The target is a Knr4/Smi1-like domain-containing protein from Chroococcidiopsis.

Target sequence: MEDIWKGIEAWLAVNAPELLDSLKPGATEAEIQETESFLGVSLPEDVKAFYRIHDGQWAWYDKPELERYNSLYNLHRFLPLSRLREEWKIWLDVFENLEPEYQWVTLNSGETIPTWSEKFIPLTSDGCGDAYFLDLSAVLLGGNVGQIIENRKCNGLYPVASSFRVWLEMFIADLEAGRYWYDGEIMVVAR

Starting nanobody, numbered sequentially like the target: QVQLQESGGGLVQAGGSLRLSCAASGTDILFKAMGWYRQAPGKQREWVAGIEFAGYTGYADFVKGRFTISRDNAKNTVFLQMNSLKPEDTAVYYCNRSPGERRSKNDPWGKGTQVTVSS

The predicted pose of the binder on its target:
């Protein structure tokens, strides 16, 4: 995981130094264990190794006077473990009160599944109900335990990568290929 | 088509309170970061407060501790509770997408609601 962070940081230092500045110091082992206990899960080692180096990003509501979005990945920010726990708890409490059209999604197979599960661990947020989840459920979309899925406003669940490490390797490859650029506010997908 | 309708403004004495409402149609505000802005005569429109999906809020320094943003997803409505009002708060107040969200073009502005604070 150090190699992945070094690649991301090197790219950000040149192309988006404000996003580099948004990276928080690494989480302690105690904070990681607290998060696992709170969620009732064991996090994959690649996820824990990621958080030991940087505990996500600070967000606009932490320093609203700066008016910075800090969108590192596709309009999303990486959540610190403290916000990850809060987002998970909010999803847990709110899901049952959503309108039915937001509680259920129909897959291409025709199967209807819930848009959220206690085993969906929020890694990112765009502030608008989109998230990339670590899927620990083992049952959705025929994927692997620990796969990365995208939730699009409870309107679809989309597998993105077979693991957290694979997902970040795809991100670094996209950065190096010039598929993203920083417009001074957000990361934009290049065409 | 997205439409935003602000209401709840009026004339109030300094130290008083008002509660503004922003009713949205043509969109579901549940999945948006929403905010309040204000514009005094001859001045540029300025951000006042924002709220995102997970309930995180931010406030401009000049209103911190006095104003509270909230929303009611069932009513598709955003609120701004304004307490301890000052003459400097006199402005037309607007709702729109918050600066904490940038993924789409700005929605059209509504007519706003006039807030006038007398000394």
């Amino acid at each position: 995981m150090e190699d992945i962070w070094k690649g991301i940081e090197a790219w950000l230092a040149v192309n988006a130094p404000e996003l580099l500045d948004s990276l928080k110091p690494g989480a302690t082992e105690a904070e990681i264990q607290e998060t696992e206990s709170f969620l009732g899960v064991s996090l994959p080692e690649d996820v824990k190794a990621f958080y030991r180096i940087h505990d996500g990003q600070w967000a606009w509501y932490d320093k609203p006077e700066l008016e910075r979005y800090n969108s590192l990945y596709n309009l999303h920010r990486f959540l610190p473990l403290s916000r990850l726990r809060e987002e998970w708890k909010i999803w847990l409490d709110v899901f049952e009160n959503l309108e039915p059209e937001y509680q259920w999604v129909t897959l291409n197979s025709g199967e209807t599944i819930p848009t959220w599960s206690e085993k969906f661990i929020p890694l990112t947020s765009d502030g608008c109900g989109d998230a990339y989840f670590l899927d620990l459920s083992a049952v959705l979309l025929g994927g692997n335990v620990g796969q990365i899925i995208e939730n699009r406003k409870c309107n679809g669940l989309y597998p993105v990568a077979s693991s957290f490490r694979v997902w970040l390797e795809m991100f670094i490859a996209d950065l190096e290929a010039g598929r993203y650029w920083y417009d001074g506010e957000i990361m934009v997908v290049a065409r | 088509q997205v439409q935003l309708q602000e209401s709840g403004g009026g004339l109030v004495q300094a130290g008083g309170s008002l509660r503004l409402s922003c009713a949205a149609s043509g969109t579901d505000i549940l999945f948006k970061a929403m905010g309040w802005y204000r514009q005094a005569p001859g001045k540029q429109r300025e951000w006042v407060a924002g709220i995102e999906f997970a309930g995180y809020t931010g406030y401009a320094d000049f209103v911190k501790g006095r104003f509270t943003i909230s929303r009611d997803n069932a009513k598709n409505t955003v609120f701004l509770q304004m307490n301890s009002l000052k003459p400097e708060d006199t402005a037309v107040y607007y709702c729109n997408r918050s600066p904490g969200e940038r993924r789409s073009k700005n929605d059209p502005w509504g007519k706003g609601t006039q807030v006038t604070v007398s000394s």

All structures and effects described here come from computational predictions of the binding interface, not from measurements.

Problem: Is the design with F53L, in CDR2, predicted to bind worse than the starting nanobody?

Solution: Yes, far worse. The binder's F53 lies against target W91, C128 and G129, and its backbone hydrogen-bonds to that of G127. With leucine, no reliable binding pose emerges. Leucine is also hydrophobic, so the site probably needs the broad, flat ring, which may hold the backbone bond in place. F53 stays.

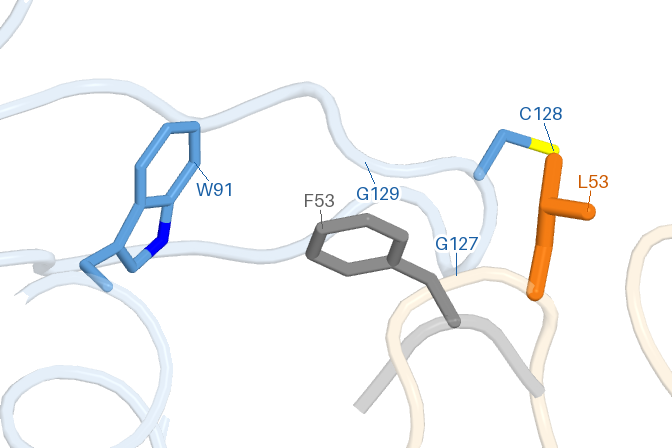
F53L near target W91, G127, C128 and G129, with the old side chain in gray, the new one in orange and the target's residues in blue. Only one of the repeated predictions is pictured each time, with dashes for its possible hydrogen bonds; the text counts only contacts that most of the models share.

Problem: Does predicted binding go up, down or stay flat after P99W in CDR3?

Solution: Up. Proline makes a backbone hydrogen bond to target Y69, whereas tryptophan rests against target E67. Elsewhere, binder F31 gains contact with target L98, and binder R103 leaves target L75 and the like-charged K153. The gain may come from the larger aromatic surface, from the loop resettling without its rigid proline, or both. This becomes the working design.

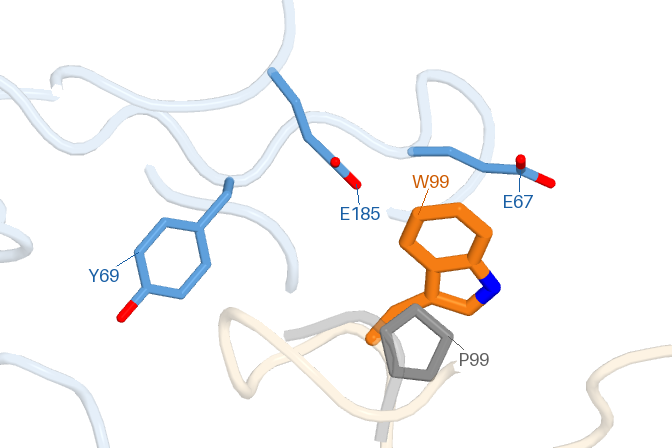
P99W with target E67, Y69 and E185.

Problem: With K32N in CDR1, would you expect a stronger or weaker binder?

Solution: Stronger, by prediction. Lysine only grazes target C128, and asparagine only grazes G127 and C128, so the contacts do not explain the gain. Removing a positive charge in the neighborhood of target K153 might help, but that is conjecture. K32N joins the working design.

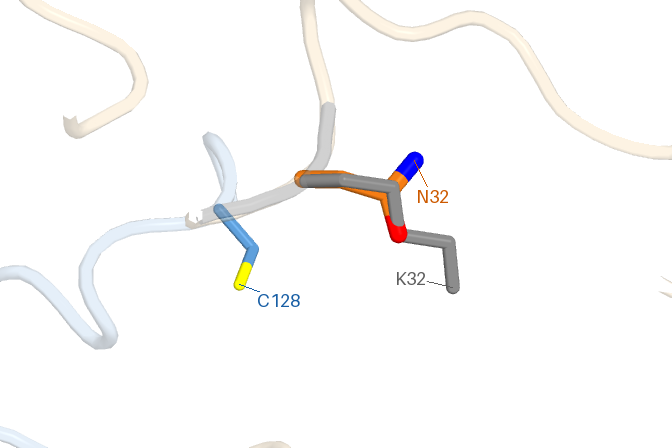
K32N beside target C128.

Problem: Is the design combining Y56L in CDR2 with E101W in CDR3 predicted to bind worse than the working design?

Solution: Yes, worse. Binder Y56 lies against target Y61, R83 and E86, and hydrogen-bonds to E86 and the backbone of R83. Leucine still touches Y61 and R83 but gives up E86 and the hydrogen bonds. Position 101 trades target C128 for W60, E67, R68 and Y69, while binder W99 moves from E67 to L75 and I186. The smaller residue at 56 or crowding in CDR3 could be responsible, and neither substitution is kept.

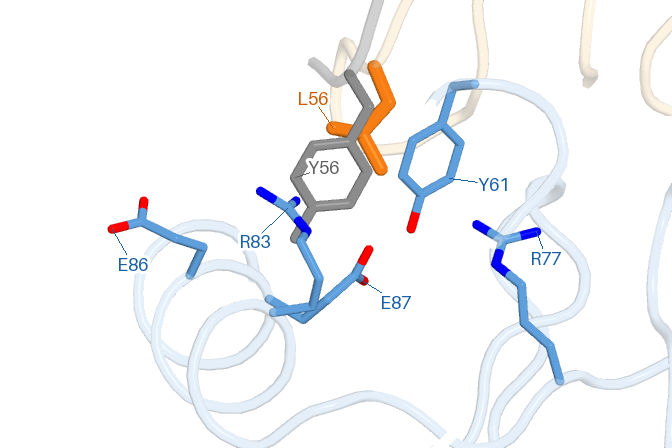
Y56L with target Y61, R77, R83, E86 and E87.

Problem: Up, down or flat: where does predicted binding go after F31W in CDR1 and E52L in CDR2?

Solution: Far down. Binder F31 sits among target W91, L98, Y102 and K153. Binder E52 forms a salt bridge with target R77, hydrogen-bonds to W60 and also touches Y61 and G127. After the substitutions, the complex cannot be modelled with confidence. Tryptophan may be too bulky, and leucine can make neither polar bond, so either could be at fault. Both are dropped.

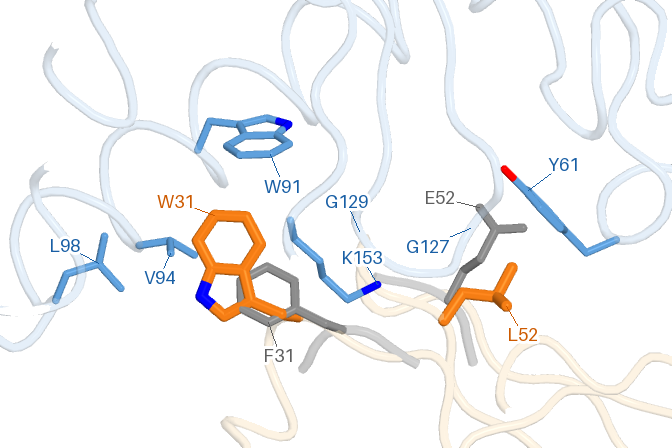
F31W and E52L with target Y61, W91, V94, L98, G127, G129 and K153.

Problem: Would Y59T in CDR2 give a stronger or weaker binder in the prediction?

Solution: Neither; it is comparable. Tyrosine and threonine both merely brush target P64, so the ring seems to contribute little. Among small shifts elsewhere, binder W99 lets go of target E67, hinting that this contact is not the main source of its benefit. The working design keeps Y59.

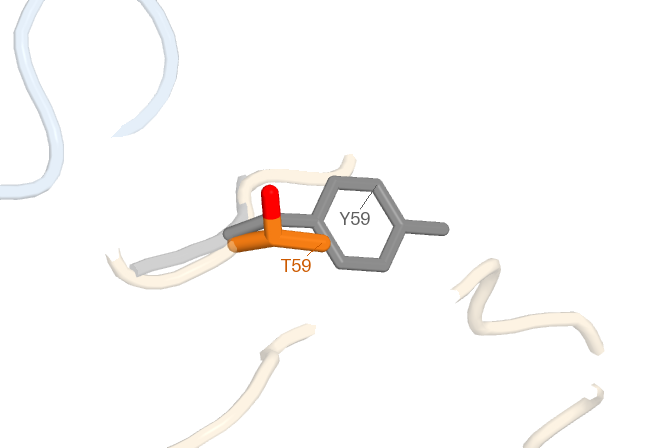
Y59T, with no target residue close enough to be drawn.

Problem: Is the design with W99F and E101T, both in CDR3, expected to bind worse than the working design?

Solution: No, it is predicted to bind better. Where tryptophan touches target E67, phenylalanine settles against Y69, L75 and I186, a largely nonpolar patch that suits a plain ring. Position 101 leaves target C128 for W60 and P64, and threonine removes a negative charge from a loop facing several acidic residues. Binder R102 also takes over the salt bridge to target E185 from R103, and binder L30 meets target V94. The credit belongs to the pair, and both enter the working design.

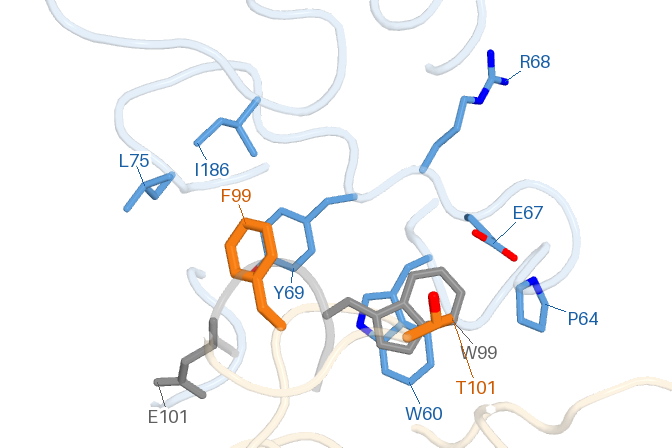
W99F and E101T with target W60, P64, E67, R68, Y69, L75 and I186.

Problem: After T27S and F31Y in CDR1, is predicted binding up, down or flat?

Solution: Down, by a large margin. Binder T27 hardly reaches target Y102, and serine has no lasting contact. Tyrosine at 31 retains target K153 but loses W91, L98 and Y102. The whole pose shifts, pulling binder L30 off target V94 and binder Y56 off E86. A hydroxyl poorly accommodated in a snug, mostly hydrophobic site is a plausible cause, although T27S cannot be ruled out. Neither is carried forward.

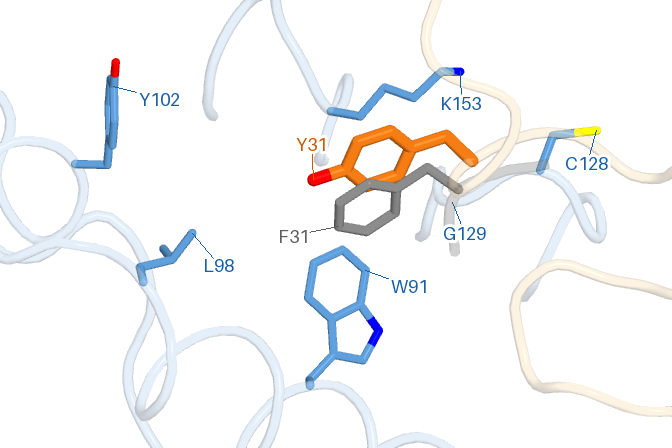
F31Y with target W91, L98, Y102, C128, G129 and K153.

Problem: If L30R were made in CDR1, would you predict a stronger or weaker binder?

Solution: Neither; the predictions are similar. Leucine rests on target V94, while arginine reaches target E99 to form a salt bridge. Meanwhile, binder F31 loses target W91 and L98, and binder F53 exchanges I90 for V94. The new charge pair appears to be offset by lost hydrophobic packing. L30 stays.

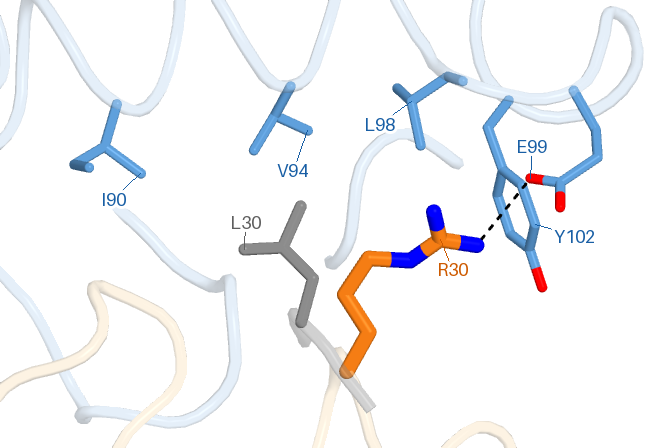
L30R with target I90, V94, L98, E99 and Y102.

Problem: Does G100Y in CDR3 make predicted binding worse than in the working design?

Solution: Yes, worse. Glycine only skims target W60 and Y69, whereas tyrosine presses against W60, E67 and Y69. However, neighboring binder F99 loses its hold on Y69, L75 and I186. The new ring seems to displace a more useful one, and the loop may also need glycine's flexibility. G100 is retained.

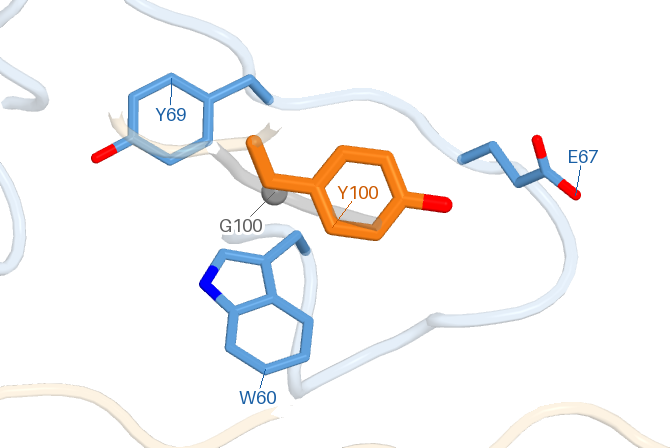
G100Y with target W60, E67 and Y69.

Problem: Up, down or flat: what is the predicted effect of D28T in CDR1?

Solution: Flat. Aspartate already touches target Y102, and threonine keeps that contact while adding a hydrogen bond to it. Such a bond may bring little if it simply replaces one with water. The working design keeps D28.

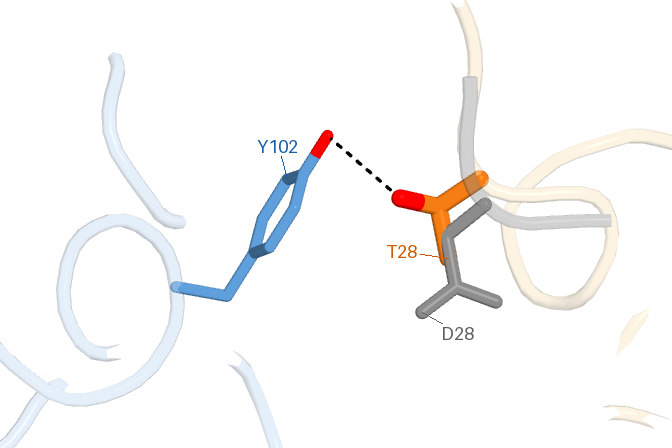
D28T beside target Y102.

Problem: Would you expect F99Y in CDR3 to give a stronger or weaker binder?

Solution: Neither; predicted binding is about the same. Tyrosine stays against target Y69 and hydrogen-bonds to E185, but loses phenylalanine's contacts with L75 and I186. Binder T101 also leaves target W60 and P64, and binder Y56 loses its bond to the R83 backbone. The polar gain appears to balance these losses, and F99 remains.

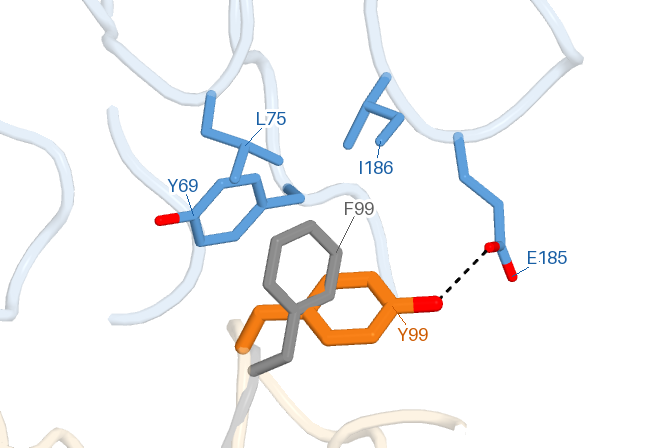
F99Y with target Y69, L75, E185 and I186.

Problem: Is the design with F31I in CDR1 and Y56L in CDR2 predicted to bind worse than the working design?

Solution: Yes, much worse. The substitutions remove the ring that meets target W91, L98, Y102 and K153 and the ring that meets Y61, R83 and E86, and no dependable pose is found. The earlier design with Y56L still docks, which casts suspicion on F31I or on losing both rings together, though neither substitution is tested alone. Both are discarded.

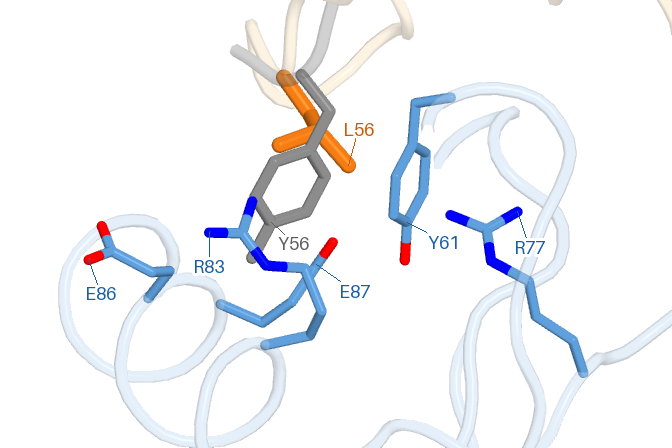
Y56L with target Y61, R77, R83, E86 and E87.

Problem: Does predicted binding go up, down or stay flat after E52D in CDR2?

Solution: Down. Aspartate keeps glutamate's hydrogen bond to target W60 and its contact with G127, but loses Y61 and the salt bridge to R77. Binder T101 also slips off W60. The charge is unchanged, so the likely problem is reach, since aspartate is one carbon shorter. E52 stays.

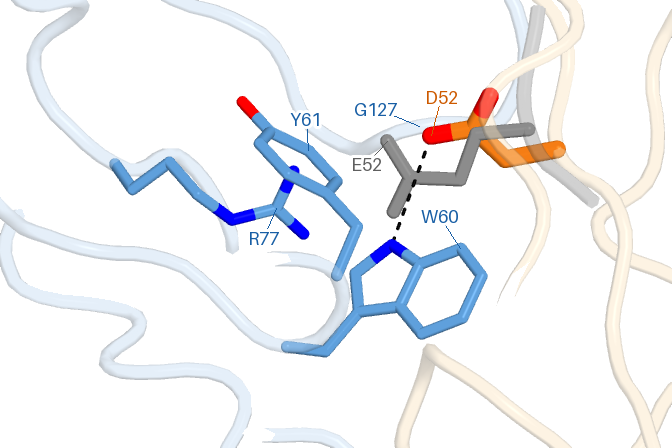
E52D with target W60, Y61, R77 and G127.

Problem: With Y56W and Y59W in CDR2, is the modelled binder stronger or weaker?

Solution: Neither; it is comparable. Tryptophan at 56 covers target Y61, R83 and E86 as tyrosine does, but without the hydrogen bonds. Position 59 still has only glancing contact with target P64, and binder T101 loses target W60. This suggests that a large ring at 56 can do without those bonds. The working design is unchanged.

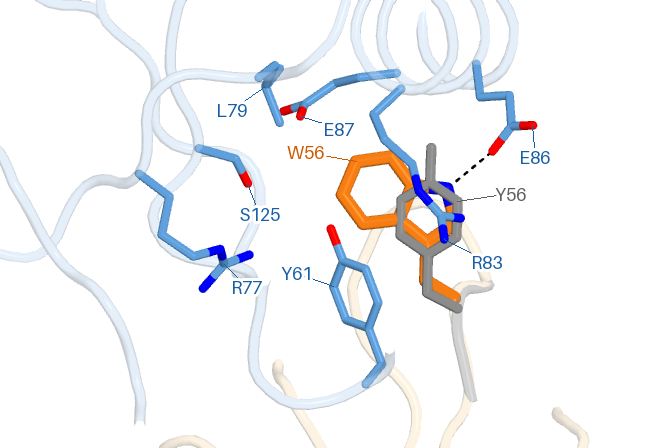
Y56W with target Y61, R77, L79, R83, E86, E87 and S125.

The best design overall carries K32N, P99F (by way of tryptophan) and E101T. It is predicted to bind far better than the starting nanobody, with a confidently modelled interface.

Final sequence: QVQLQESGGGLVQAGGSLRLSCAASGTDILFNAMGWYRQAPGKQREWVAGIEFAGYTGYADFVKGRFTISRDNAKNTVFLQMNSLKPEDTAVYYCNRSFGTRRSKNDPWGKGTQVTVSS

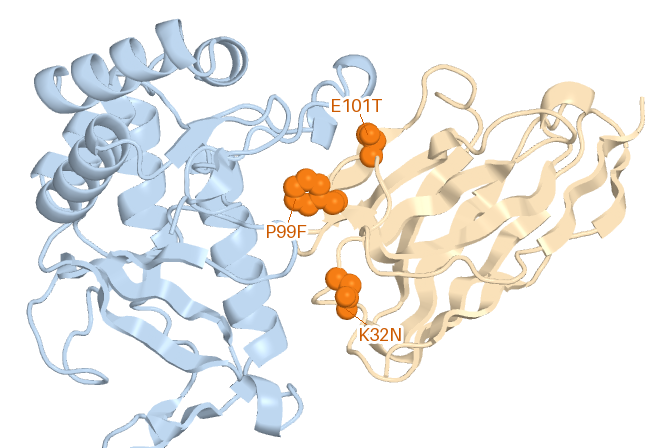
The whole final complex, with the target in pale blue, the binder in pale orange and the side chains that differ from the start as orange spheres.

For this target, the predictions favor aromatic rings around a well-placed acid. Binder position 53 wants phenylalanine against target W91 and the G127–G129 loop, and position 52 wants glutamate, long enough to reach target R77 while bonding to W60. Phenylalanine also seems best at 31, among target W91, L98, Y102 and K153: every design replacing it fares far worse, though each carries another substitution. Position 56 suits tyrosine or tryptophan over target Y61, R83 and E86, while framework W47 rests on target W60 and P64.

In CDR3, the predictions favor phenylalanine or tyrosine at 99 against target Y69, glycine at 100 and, alongside F99, a small neutral threonine at 101. Binder R102, which is never varied, pairs with target E67 and E185. Asparagine is preferred to lysine at 32 for unclear reasons, and positions 28, 30 and 59 tolerate the changes tried. The modelled results argue against leucine at 53, a shorter acid at 52, and bulk at 100 that pushes F99 off its hydrophobic patch.